Client: What chemical problem does this site on a bacterial helix-turn-helix domain-containing protein pose?

Consultant: It mixes greasy side chains, including tryptophans, with charged residues and exposed backbone. A binder has to cover the former without leaving buried polar groups unpaired.

Client: The target is: MEVTLLDINMSNINDVERWISLEEIAKHVGCSKDTIRAWIKKGTIPYHKVGRMYKFKISEVDAWIESGQSADADK

The starting nanobody is: DVQLVESGGGVVQPGGSLRLSCVASGYTSSLITIGWYRQAPGKEREKVAHIYASGATNYADSAKGRFTISRDESKNTVYLQMNSLRPEDTAAYYCRAFSGRDGQIYWGQGTLVTVSS

How do they meet?

Consultant: All structures and outcomes here come from a model's predictions rather than from experiments. Numbering is sequential along each chain, with no antibody scheme. The binder's CDR2 loop lies along the target's His28 to Gly30, where a helix ends. CDR1 and CDR3 cover the target's Val29, Trp39, Trp64 and Ile65, and the binder's framework Lys47 forms a salt bridge with target Glu66.

Client: What happens with Y52P in CDR2 and I105S in CDR3?

Consultant: The pair is predicted to weaken binding. The binder's Tyr52 rests against target His28, Val29, Asp62 and Ile65 and hydrogen-bonds to Asp62, while its Ile105 leans on target Gly68. The variant has no reliable pose. Proline might distort the loop, but neither swap can be blamed alone.

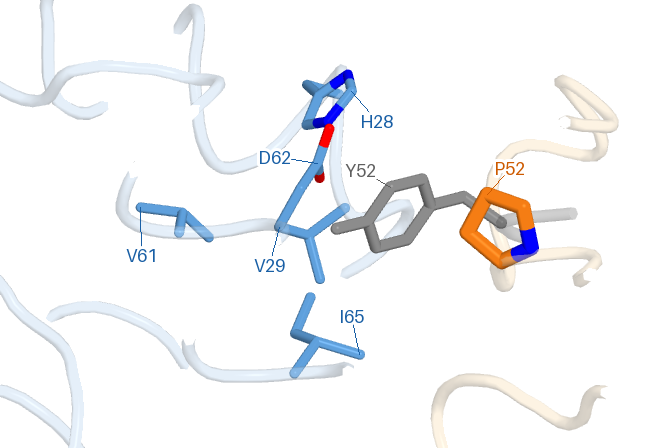
Y52P near target His28, Val29, Asp62 and Ile65, with the old side chain gray, the new one orange and target residues blue. Here and below, any dashes link polar atoms that lie close in one sampled model; the text counts only contacts that most of the models share.

Client: And A56I in CDR2 with G103L in CDR3?

Consultant: Predicted affinity rises, and this variant becomes the current lead. The binder's Ala56 only grazes target His28, whereas isoleucine packs against it. Gly103 has no lasting contact, but leucine reaches target Trp39, Thr44 and Trp64. Both swaps plausibly bury more nonpolar surface, though this variant cannot divide the credit.

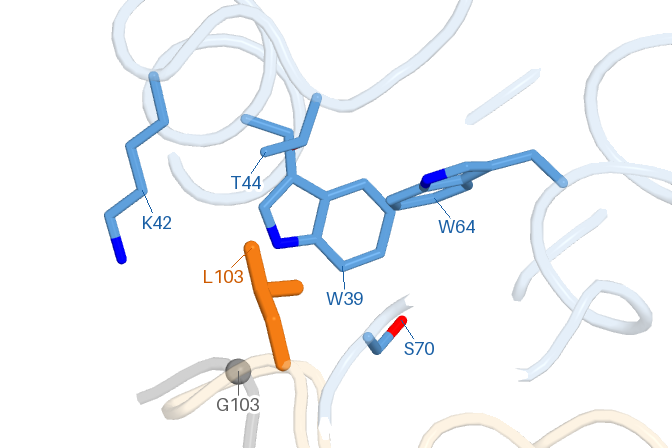
G103L with target Trp39, Thr44 and Trp64.

Client: What does Y52L do to that lead?

Consultant: Predicted binding is about unchanged, so the lead stays. Leucine keeps the contact with target His28 but gives up Val29, Asp62 and Ile65. Meanwhile the binder's Ile32 picks up target Ile65, and its His50 gains a hydrogen bond to target Glu66. Those additions may offset the losses.

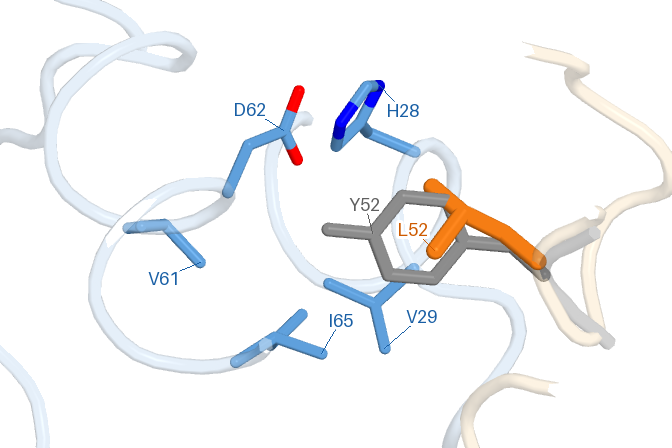
Y52L among target His28, Val29, Asp62 and Ile65.

Client: How about Y52N?

Consultant: That is a large predicted loss. Asparagine offers a hydrogen bond to the backbone of target His28 in place of all the tyrosine's contacts. Since leucine is tolerated, I infer that this position needs nonpolar packing that a small amide cannot supply.

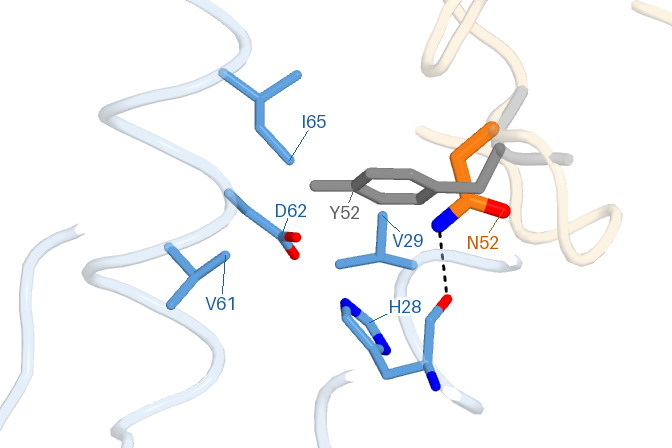
Y52N beside target His28, Val29, Asp62 and Ile65.

Client: What about S54A, also in CDR2?

Consultant: The variant is predicted to bind far more weakly. The binder's Ser54 hydrogen-bonds to the backbone of target His28, and its own main chain pairs with that of target Val29. Alanine loses both interactions and merely brushes target Lys27 through Gly30. Helix ends expose carbonyl groups, so the hydroxyl probably satisfies one and holds the loop in position.

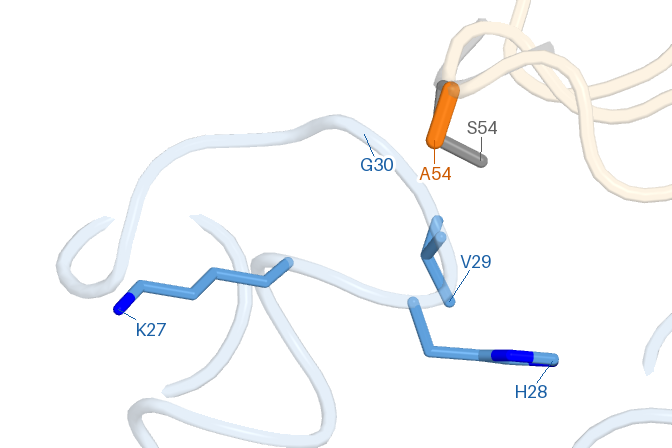
S54A with target Lys27, His28, Val29 and Gly30.

Client: How does Q104R in CDR3 fare?

Consultant: It leaves predicted affinity about level and is not kept. The binder's Gln104 has no persistent contact, and arginine only skims target Asp72. Opposite charges may count for little when they meet so loosely.

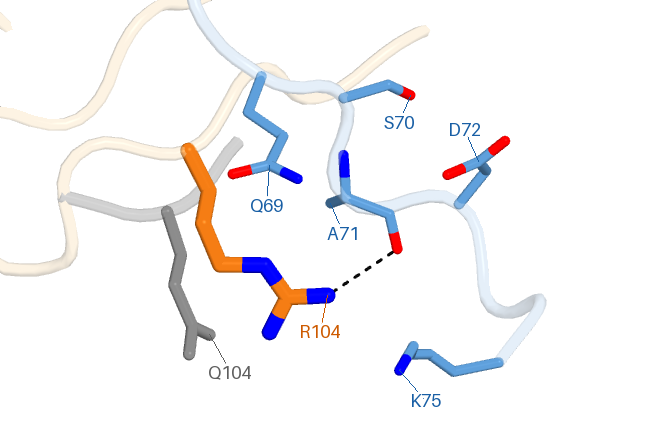
Q104R near target Gln69, Ser70, Ala71 and Asp72.

Client: And A53S in CDR2?

Consultant: No real change in binding is predicted, so alanine stays. The binder's Ala53 pairs main chain to main chain with target Val29 and sits against Gly30. Serine keeps the pairing and trades the packing for hydrogen bonds to the backbone of those target residues. The new bonds may only repay the cost of stripping water from the hydroxyl.

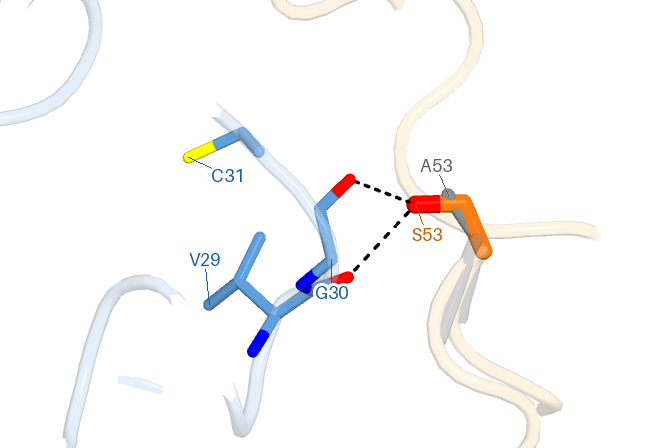
A53S beside target Val29, Gly30 and Cys31.

Client: What if L31I in CDR1 is combined with Y52L?

Consultant: The variant scores about level with the current lead in the predictions and is set aside. Neither leucine nor isoleucine at binder position 31 holds a contact with the target. Leu52 again keeps only target His28 from the tyrosine's partners, and the outcome matches Y52L alone.

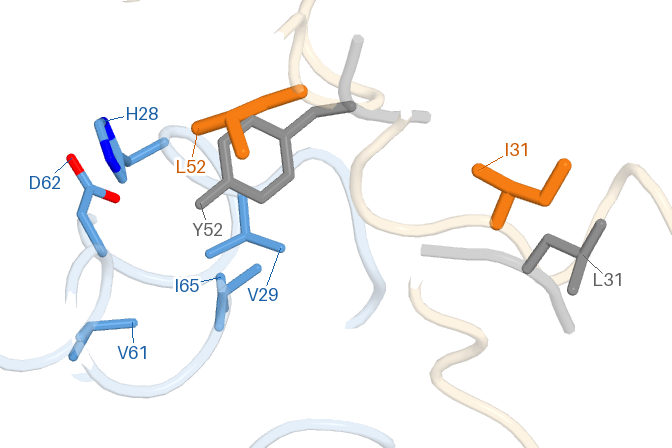
Y52L, from the variant with L31I, near target His28, Val29, Asp62 and Ile65.

Client: What comes of I105T in CDR3?

Consultant: It is predicted to strengthen binding and joins the current lead. The binder's isoleucine simply rests on target Gly68. Threonine hydrogen-bonds to that residue's backbone, while its main chain bonds with those of target Gln69 and Ala71. A smaller side chain may let this target loop settle closer.

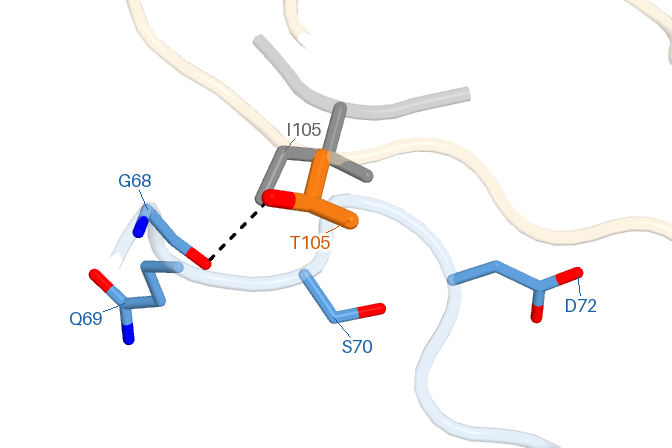
I105T with target Gly68, Gln69, Ser70 and Asp72.

Client: What about Y52D together with L103F?

Consultant: Predicted affinity falls sharply. No dependable pose emerges to compare with binder Tyr52's contacts around target His28 and Asp62, or Leu103's with target Trp39, Thr44 and Trp64. Aspartate could repel Asp62, and phenylalanine could crowd the tryptophans, but the effects cannot be separated.

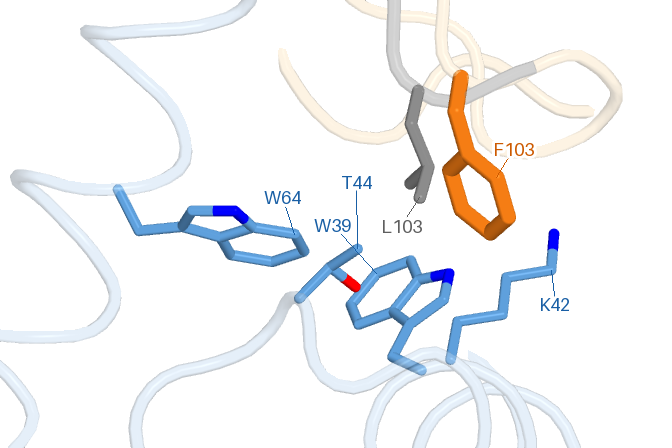
L103F, with the variant laid onto the earlier design's pose, near target Trp39, Thr44 and Trp64.

Client: How does A53R compare with the lead?

Consultant: It is predicted to bind more weakly. The binder keeps its main-chain bond to target Val29, and arginine replaces alanine's packing on Gly30 with a hydrogen bond to its backbone. With serine tolerated here, the likely trouble is arginine's bulk or charge.

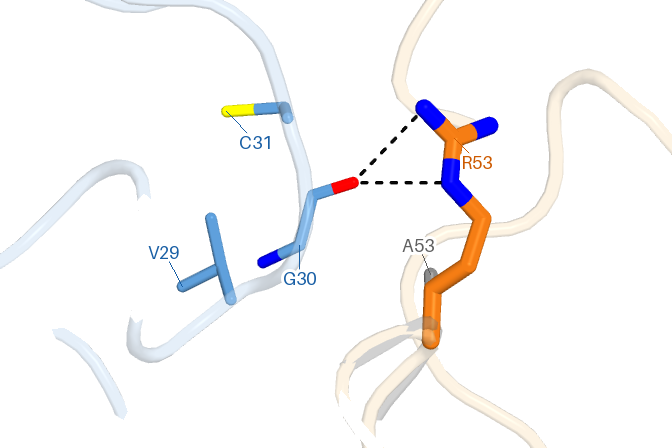
A53R beside target Val29, Gly30 and Cys31.

Client: What happens with I56A, restoring the starting residue?

Consultant: This is a predicted loss, so isoleucine stays. The binder's packing against target His28 shrinks to a glancing touch. This swap isolates position 56 and suggests that covering the histidine ring contributes in its own right. It does not tell us what Leu103 adds.

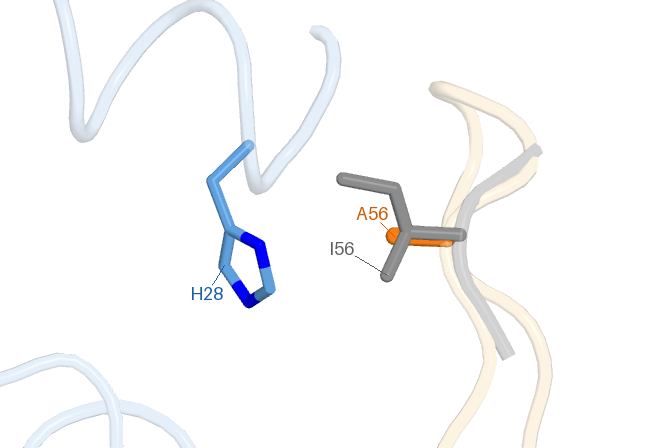
I56A next to target His28.

Client: And T105V?

Consultant: Predicted binding holds roughly steady, and threonine is retained. Valine packs on target Gly68 and lacks the threonine's hydrogen bonds to Gly68, Gln69 and Ala71, so those bonds appear dispensable. The two residues are similar in shape and both smaller than isoleucine, which points to size as the reason for the earlier predicted gain.

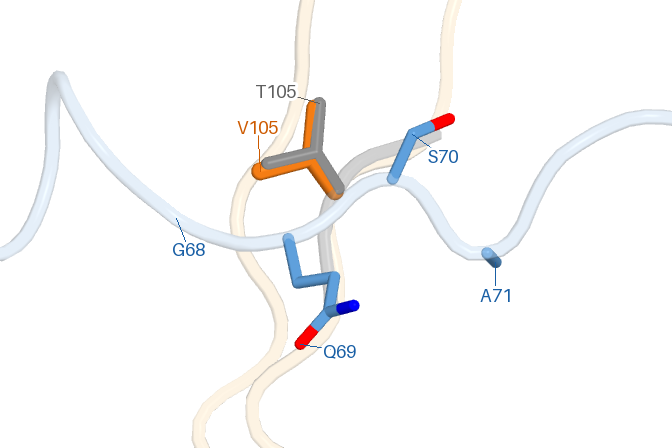
T105V with target Gly68, Gln69, Ser70 and Ala71.

Client: What does Y52L do now that the lead carries Thr105?

Consultant: This time it is predicted to bind more tightly, and it becomes the current lead. As before, leucine keeps only target His28, binder Ile32 gains target Ile65, and binder His50 hydrogen-bonds to target Glu66. The same contact changes accompanied a neutral prediction earlier, so they do not explain the difference. The benefit may depend on the rest of the binder.

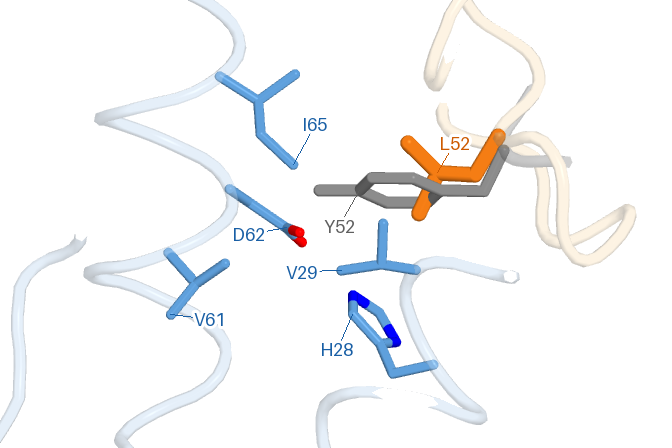
Y52L among target His28, Val29, Asp62 and Ile65.

Client: What about R96K, at the base of CDR3?

Consultant: The swap is predicted to weaken binding and is dropped. The binder's Arg96 hydrogen-bonds to the backbone of target Ile65 and Glu66 and packs against Glu66. Lysine keeps only the bond to Glu66, and binder His50 also stops packing on that residue. Charge is preserved, so arginine's broad guanidinium group probably matters because it can span neighboring carbonyls.

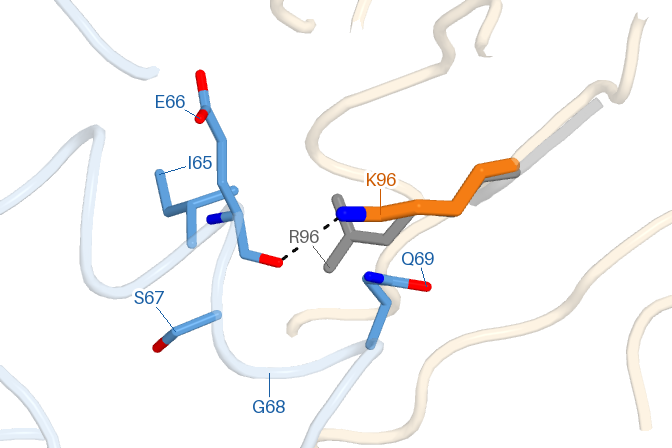
R96K near target Ile65, Glu66, Ser67 and Gly68.

Client: And L52I?

Consultant: Predicted affinity drops a long way. Both side chains pack on target His28, but binder His50 loses its hydrogen bond to target Glu66. Isoleucine branches nearer the backbone and may shift the loop. The lost bond hardly explains so large an effect, since the tyrosine designs manage without it.

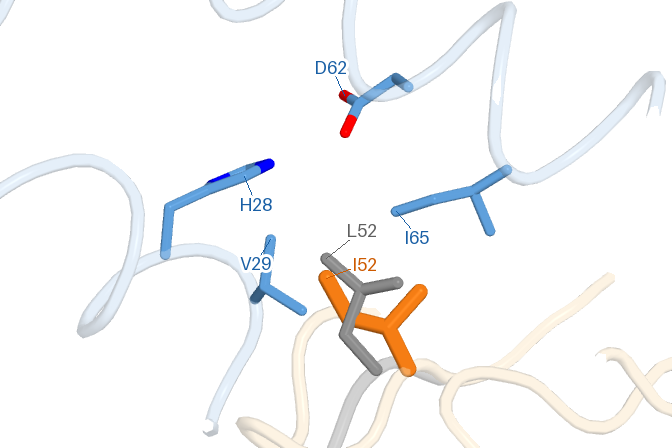
L52I with target His28, Val29, Asp62 and Ile65.

Client: Which design comes out best overall?

Consultant: The one carrying Y52L, A56I, G103L and I105T: DVQLVESGGGVVQPGGSLRLSCVASGYTSSLITIGWYRQAPGKEREKVAHILASGITNYADSAKGRFTISRDESKNTVYLQMNSLRPEDTAAYYCRAFSGRDLQTYWGQGTLVTVSS

It is predicted to bind far more tightly than the starting nanobody, with moderate confidence in the modelled interface. Thr105 is not among its steady contacts, another reason to be cautious about that residue's hydrogen bonds.

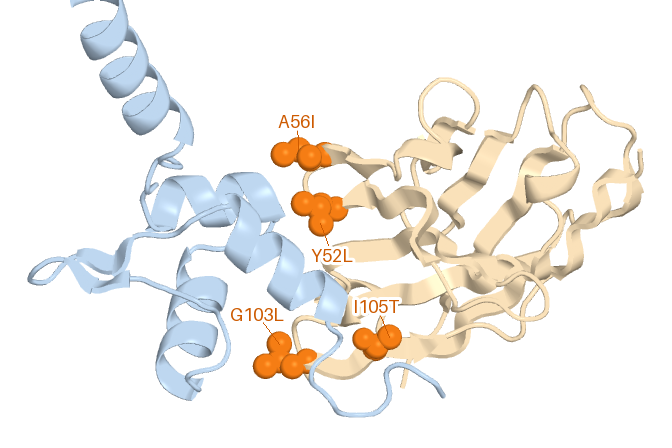
The whole final complex, with the target pale blue, the binder pale orange and side chains that differ from the start as orange spheres.

Client: So what does this target want from a binder?

Consultant: The predictions favor nonpolar cover beside well-placed hydrogen bonds to the target's backbone. Around target His28 to Gly30, they favor leucine at binder position 52, with tyrosine workable, a small residue at 53, serine at 54 and isoleucine at 56. At target Ile65 and Glu66 they favor binder Arg96, and near Gly68 a compact threonine or valine at 105.

In the model, binder Ile32, Thr33, Phe98 and Leu103 together cover the patch around target Trp39, Trp64 and Ile65, while binder Lys47 and His50 engage target Glu66. None of these is varied alone, so their individual worth is uncertain.

The predictions disfavor asparagine or isoleucine at binder position 52, arginine at 53, alanine at 54 or 56, and lysine at 96. Proline and aspartate at 52, phenylalanine at 103 and serine at 105 are suspect, but appear only in paired swaps. Even a conservative swap can carry a predicted cost here, so side-chain shape deserves as much attention as charge or hydrophobicity.